Biochemist: The target is a DUF4160 domain-containing protein from Longimicrobium sp.

Target sequence: MPVIIREGSWRIWIHTDDHGRPHVHVYRRGARAKILLPTAGAPAGVLSRRAMTDRDAVAAVALVEVYAEELMSAWRRIHGLSETD

Starting nanobody, numbered sequentially: QVQLQESGGGLVQAGGSLRLSCAASGRTSDLHVVGWFRQAPGKEREFVAAIIFIIDKTKYVDSVKGRFTISRDNSKNTVYLEMNSLKPEDTAVYYCGAGDYYSGGFYLPEEYDYWGQGTQVTVSS

Structure prediction before any mutation:
Amino acid sequence: MPVIIREGSWRIWIHTDDHGRPHVHVYRRGARAKILLPTAGAPAGVLSRRAMTDRDAVAAVALVEVYAEELMSAWRRIHGLSETD
Amino acid sequence: QVQLQESGGGLVQAGGSLRLSCAASGRTSDLHVVGWFRQAPGKEREFVAAIIFIIDKTKYVDSVKGRFTISRDNSKNTVYLEMNSLKPEDTAVYYCGAGDYYSGGFYLPEEYDYWGQGTQVTVSS
Repeated sequence: MPVIIREGSWRIWIHTDDHGRPHVHVYRRGARAKILLPTAGAPAGVLSRRAMTDRDAVAAVALVEVYAEELMSAWRRIHGLSETD
Repeated sequence: QVQLQESGGGLVQAGGSLRLSCAASGRTSDLHVVGWFRQAPGKEREFVAAIIFIIDKTKYVDSVKGRFTISRDNSKNTVYLEMNSLKPEDTAVYYCGAGDYYSGGFYLPEEYDYWGQGTQVTVSS
């Protein structure tokens, strides 16, 4: 399972066996969160978090928003949802 | 409470450059993001660029990538938007917005808690 984004102490992964709405796993040191990818008209949002302060959760959402296009592309590739040629 | 004041707007010929400033005062230590938006007559206020302090990243709308640069002067609580290769389509009132704790994102004006009064940028052909 590859790390999709490395940003300082942040790591963003896409789990191959995840299901449902597109989401990513964000890690920073001992903290983790599942974050929904943004879609048309809906910003990214926290599904769950563990050992993550409110400030770190805001940062995680912002990071996912910054990399949203790349993360959605990777989600589709990993889960077999490739669209355009 | 935070107050924002834009400056640096004006009239410029197509291909020209301007630097906008957004000076922040008040309780600025809790700000997570500063963004630039613009509003042309008859249109919604639209995202241009953001500097996201808590992750040390910048983001731009595709139409300004490579032409605009957002930056921060930490010592002066000031965020800049350097606008190069200006086009008539860039004509708008430019607003800076700032968001503090619990912002869920930075693309929508609703994500920002504080706003300046705006500065007019007019690009003539």

All structures and outcomes here come from computation, with nothing measured at the bench.

What does H32A do in the nanobody's CDR1?

Structural biologist: It is predicted to diminish binding. H32 only grazes the target's V58, yet with alanine the complex can't be modelled reliably. So slight a contact doesn't explain the loss.

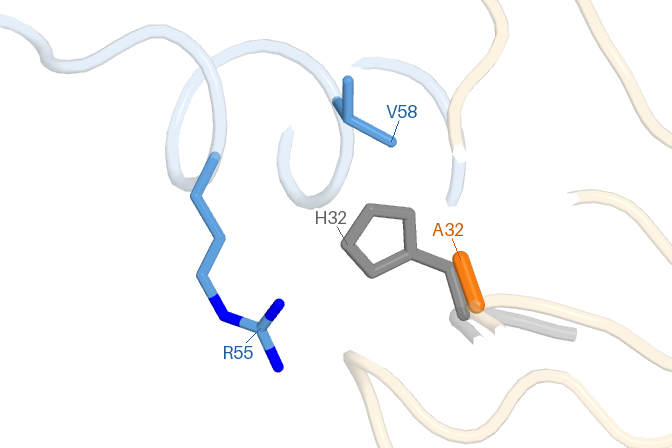
H32A near target R55 and V58, with the old side chain gray, the new one orange and target residues blue. Only one of the repeated predictions is pictured each time, with dashes for its possible hydrogen bonds; the text follows the consensus of the predictions, so the two can differ.

Biochemist: And F106Y, in CDR3?

Structural biologist: That comes out far behind in the prediction. F106 rests against A62, E65 and V66 on a target helix, and the tyrosine version has no dependable placement. The added hydroxyl may be hard to accommodate against that largely nonpolar patch.

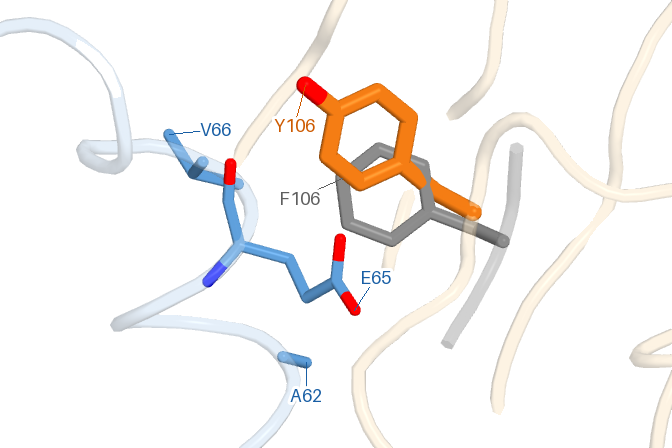
F106Y laid onto the earlier design's pose, with target A62, E65 and V66.

Biochemist: What about I52Y in CDR2 together with Y101V in CDR3?

Structural biologist: The modelled interaction gets much weaker, and the binding geometry becomes uncertain. I52 lightly touches target A62 and V66, while Y101 lies against target D54 and R55 and hydrogen-bonds to the R55 backbone. One side chain grows and the other shrinks, and this design can't separate their effects.

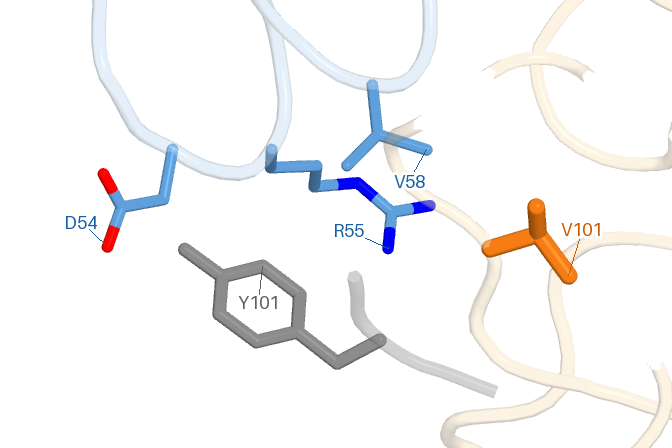
Y101V overlaid on the earlier pose, beside target D54, R55 and V58.

Biochemist: How does K57I fare in CDR2?

Structural biologist: It is predicted to be very damaging. K57 forms a salt bridge with E7 on a target strand and a hydrogen bond to target Y67. Isoleucine can make neither, which probably explains why no convincing complex emerges.

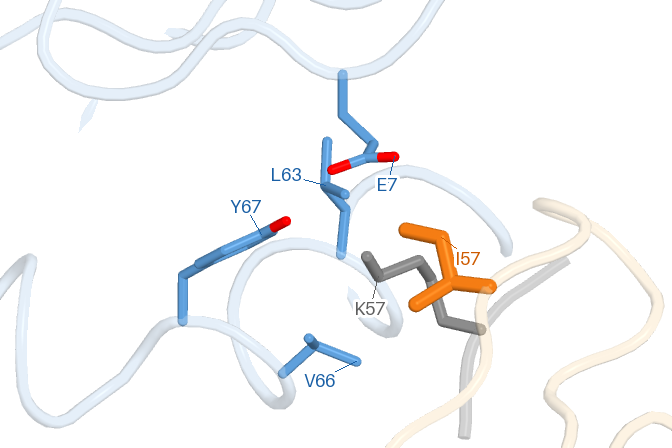
K57I with target E7, L63, V66 and Y67.

Biochemist: What happens with G104M in CDR3?

Structural biologist: The design comes out behind in the prediction, with no trustworthy arrangement. G104 skims target V61 and E65. Methionine may need more room than is available, or the loop may rely on glycine's flexibility.

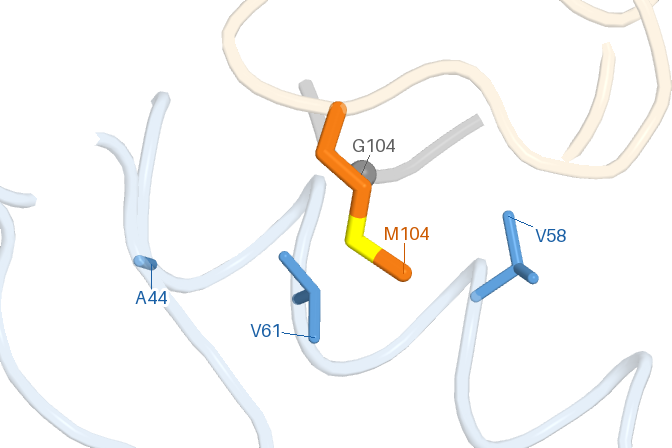
G104M near target A44, V58 and V61.

Biochemist: And Y101F?

Structural biologist: It is predicted to be tolerated, with little change overall. The ring gives up target D54 and R55, hydrogen bond included, and settles against V58. The binder's K59 gains packing on target V66, and its Y102 on V58 and A62. Meanwhile F106 loses target V66, and Y107 loses its hold on E65. The gains and losses seem to cancel, so the starting design remains the current lead.

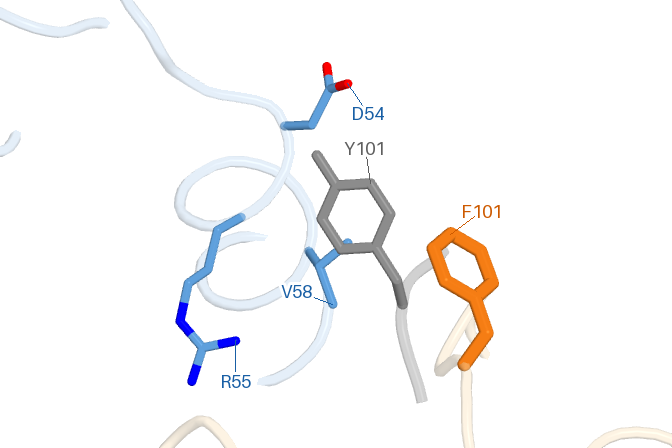
Y101F beside target D54, R55 and V58.

Biochemist: What does asparagine do at position 32, H32N?

Structural biologist: The modelled interaction weakens, and the nanobody's position is again uncertain. Neither alanine nor a polar amide stands in for histidine. Perhaps its ring helps shape the binder's loops, since its contact with target V58 is marginal.

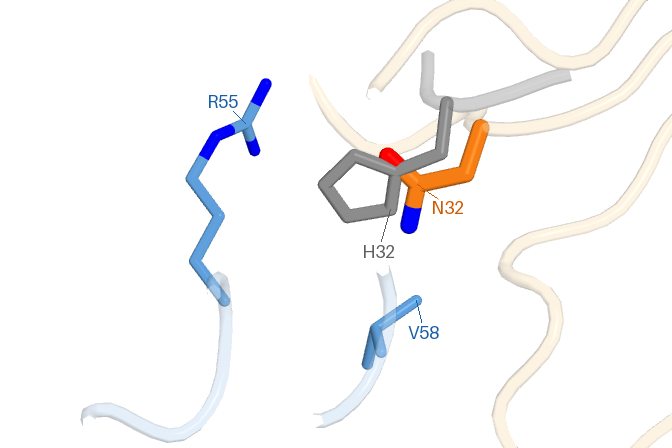
H32N near target R55 and V58.

Biochemist: What about I54G in CDR2?

Structural biologist: That is predicted to diminish binding sharply. I54 nestles against target R55, V58 and A59. Glycine removes the hydrophobic side chain and loosens the backbone, and either could be why the model finds no reliable fit.

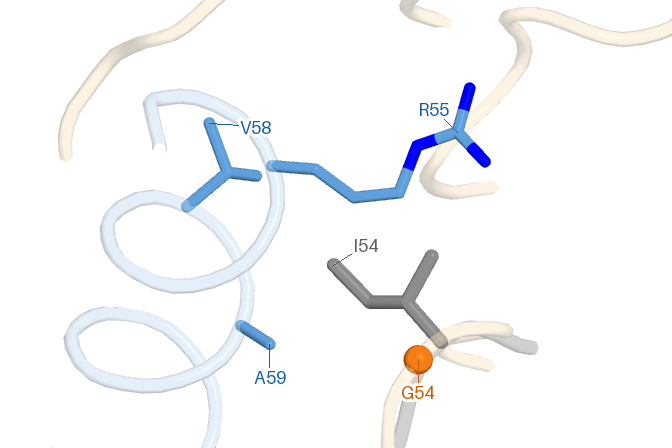
I54G with target R55, V58 and A59.

Biochemist: And G99T, at the base of CDR3?

Structural biologist: It comes out ahead in the prediction and becomes the current lead. Neither residue touches the target consistently, but contacts shift elsewhere. The binder's I54 trades target A59 for A62, and Y102 gains V58 and V61. Y101 loses its packing on target R55, and Y107 its hydrogen bond to the E65 backbone. Threonine restricts the backbone more than glycine, so it may act by repositioning the loop.

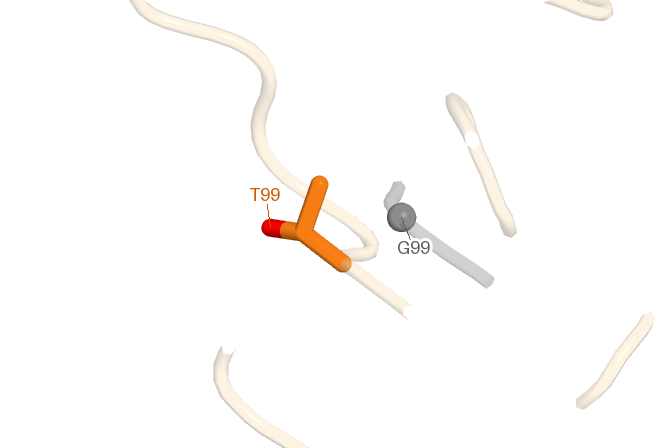
G99T, with no target residue close enough to be drawn.

Biochemist: With T99 in place, what does I52L do?

Structural biologist: Predicted binding is essentially unchanged. Leucine sits more fully against target A62 and V66, which isoleucine only brushes, but the extra hydrophobic contact brings no clear benefit. The current lead keeps I52.

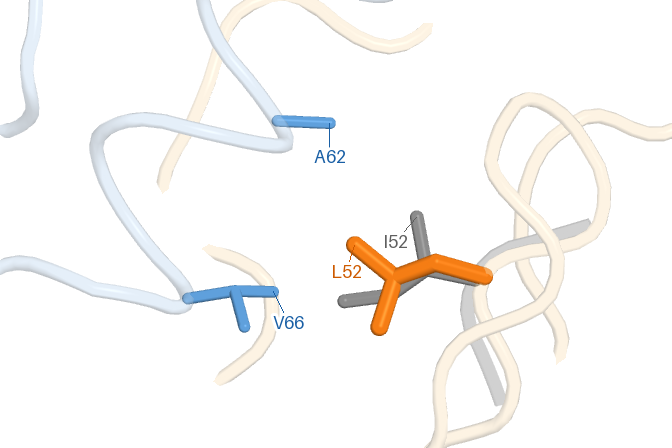
I52L against target A62 and V66.

Biochemist: How about the charge reversal E111K in CDR3?

Structural biologist: It is predicted to boost binding, so K111 joins T99 in the current lead. The glutamate has no lasting target contact, and the lysine just reaches P43 in a target loop. That hardly explains the gain. A more positive binder might suit the region around target E65, though no new salt bridge appears.

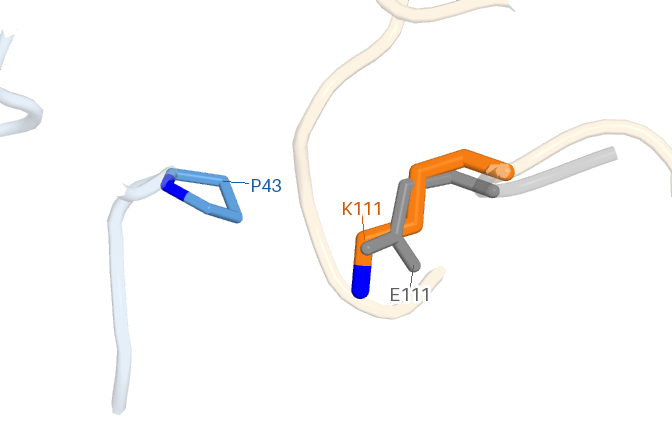
E111K near target P43.

Biochemist: What does K59F do in CDR2?

Structural biologist: The prediction comes out about level, so it isn't carried forward. K59 leans on target V66 and hydrogen-bonds to its backbone, and phenylalanine keeps only the packing. The binder's F106 regains target V66 and Y107 gains a hydrogen bond to E65, which may compensate.

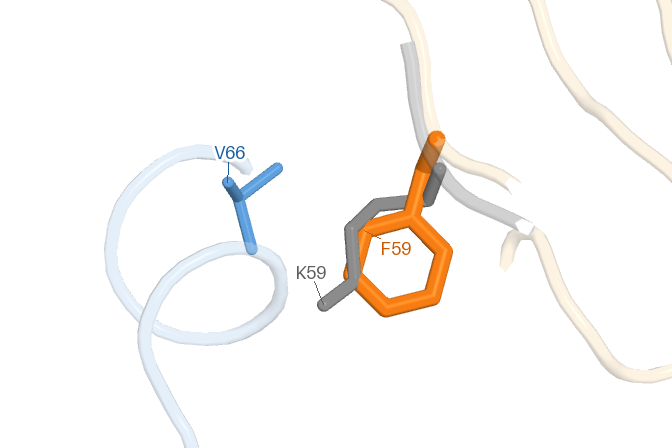
K59F against target V66.

Biochemist: And I55L in CDR2 combined with F106G?

Structural biologist: The pair is predicted to be highly damaging, and the docking becomes unreliable. I55 covers A59, A62 and L63 on the target helix, and F106 lies on target E65. Losing a whole ring is the more drastic change, but leucine's different branching could matter too.

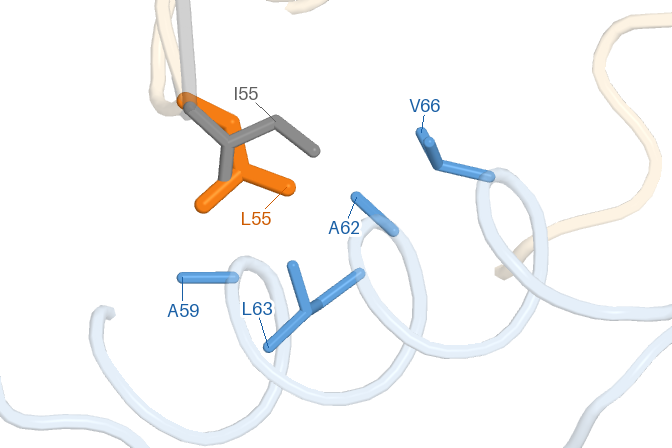
I55L with target A59, A62, L63 and V66.

Biochemist: What about G105V in CDR3?

Structural biologist: The modelled interaction gets far weaker, with no well-defined complex. G105 hydrogen-bonds to target E65 through its backbone. That close approach may leave little space for a side chain.

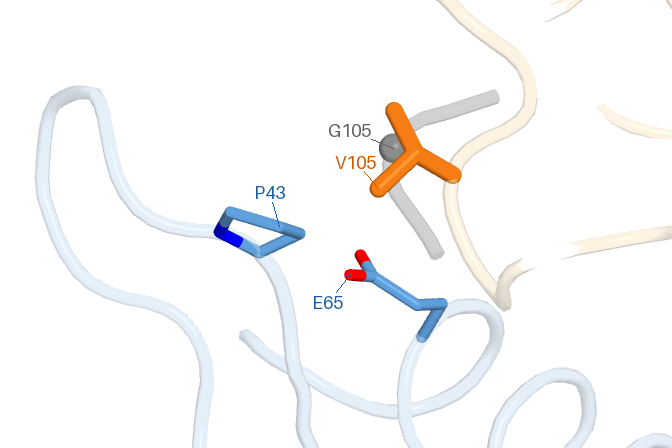
G105V near target P43 and E65.

Biochemist: How do K59M and Y107W fare together?

Structural biologist: They are predicted to be advantageous, and both enter the current lead. M59 keeps the packing on target V66 but drops the hydrogen bond. Y107 only skirts target P38, T39, A42, P43 and E65, whereas W107 presses against P38, P43 and E65 and hydrogen-bonds to the A40 backbone. A broad indole suits proline rings and offers a hydrogen-bond donor. That makes tryptophan a plausible contributor, although neither mutation is tested alone.

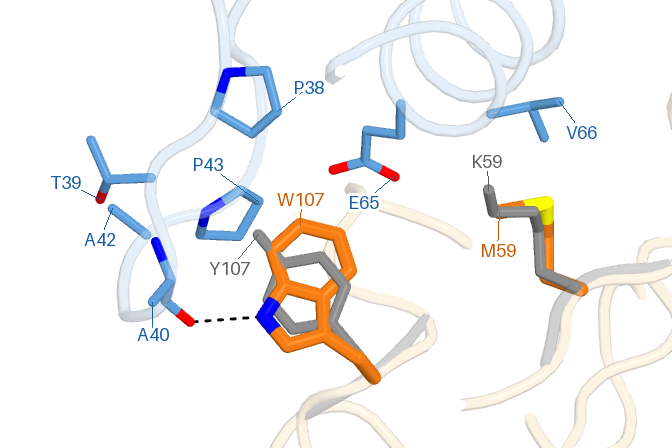
Y107W and K59M with target P38, A40, P43, E65 and V66.

Biochemist: What happens with G105L plus L108M, both in CDR3?

Structural biologist: That design falls far behind in the prediction. L105 keeps the backbone bond to target E65 and adds contact with A42 and P43. However, M108 loses the leucine's contact with target P43, and W107 loses P38, P43 and its bond to A40. L105 may be displacing the tryptophan, but L108M could share the blame.

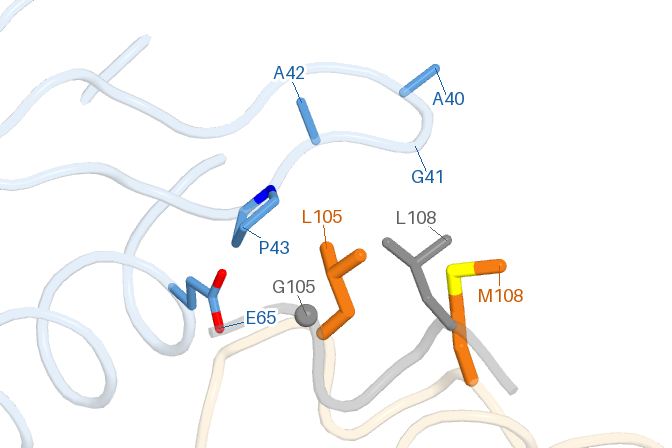
G105L and L108M beside target A40, A42, P43 and E65.

Biochemist: And G105K with F106N?

Structural biologist: They are predicted to diminish binding greatly, leaving no credible binding mode. Both original residues contact target E65. Lysine could in principle pair with that glutamate, but it adds bulk at 105 while asparagine removes the ring at 106. Either could be responsible.

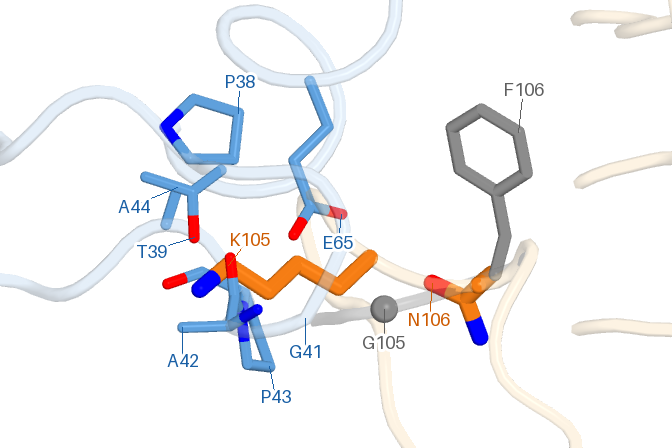
G105K and F106N laid onto the earlier pose, near target A42, P43 and E65.

Biochemist: What does I52Y do by itself on the current lead?

Structural biologist: The modelled interaction gets weaker. Tyrosine turns a light touch on target A62 and V66 into full contact and hydrogen-bonds to E65. The binder's H32 also gains target V58, and I54 shifts from A62 to R55 and A59. But K57 loses its bond to target Y67, and Y102 loses A62. The larger ring seems to push its neighbors out of better positions.

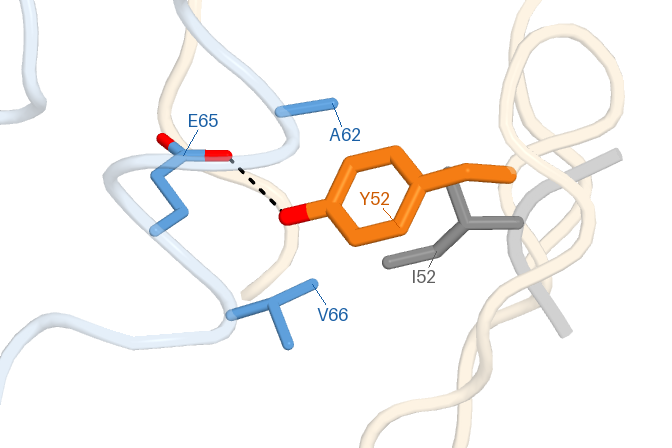
I52Y with target A62, E65 and V66.

Biochemist: And G105F?

Structural biologist: It is predicted to be severely damaging. Phenylalanine keeps the backbone bond to target E65 and lies against A42 and P43, while W107 loses P38, P43 and the A40 hydrogen bond. W107 suffers the same losses in the leucine design, but here the mutation at 105 is enough to cause them. A bulky side chain there apparently competes with tryptophan for the target loop.

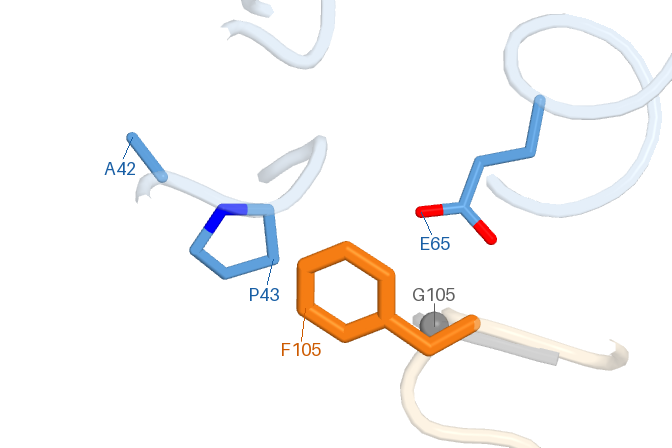
G105F beside target A42, P43 and E65.

Biochemist: Which design is best overall?

Structural biologist: The one carrying K59M, G99T, Y107W and E111K. It comes out far ahead of the start in the prediction, and its interface is modelled with confidence.

Final sequence: QVQLQESGGGLVQAGGSLRLSCAASGRTSDLHVVGWFRQAPGKEREFVAAIIFIIDKTMYVDSVKGRFTISRDNSKNTVYLEMNSLKPEDTAVYYCGATDYYSGGFWLPEKYDYWGQGTQVTVSS

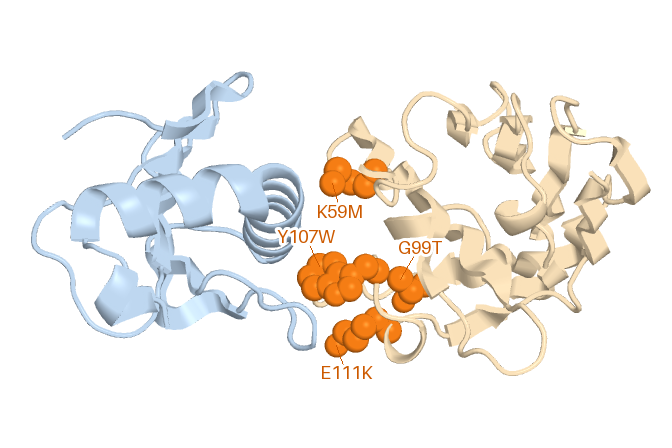
The whole final complex, with the target pale blue, the binder pale orange and side chains that differ from the start as orange spheres.

Biochemist: So what does this target want from a binder?

Structural biologist: The predictions favor hydrophobic cover for the target helix, supplied by the binder's I54 and I55 over V58, A59, A62 and L63, Y102 over V58 and A62, and M59 on V66. They favor lysine at binder position 57 to engage target E7 and Y67. Target E65 takes hydrogen bonds from Y102 and the G105 backbone, with F106 lying against it. For the target loop, the favored arrangement has W107 on P38 and P43, bonded to the A40 backbone, and L108 also on P43.

Away from the main contacts, the predictions prefer T99, K111 and the original H32. They tolerate leucine at 52 and phenylalanine at 59 or 101. They argue against replacing the glycines at 104 and 105 with bulkier residues, stripping the side chain from 54, removing the charge at 57, or putting tyrosine at 52 or 106, so an added contact is worth little here if it disturbs those already in place.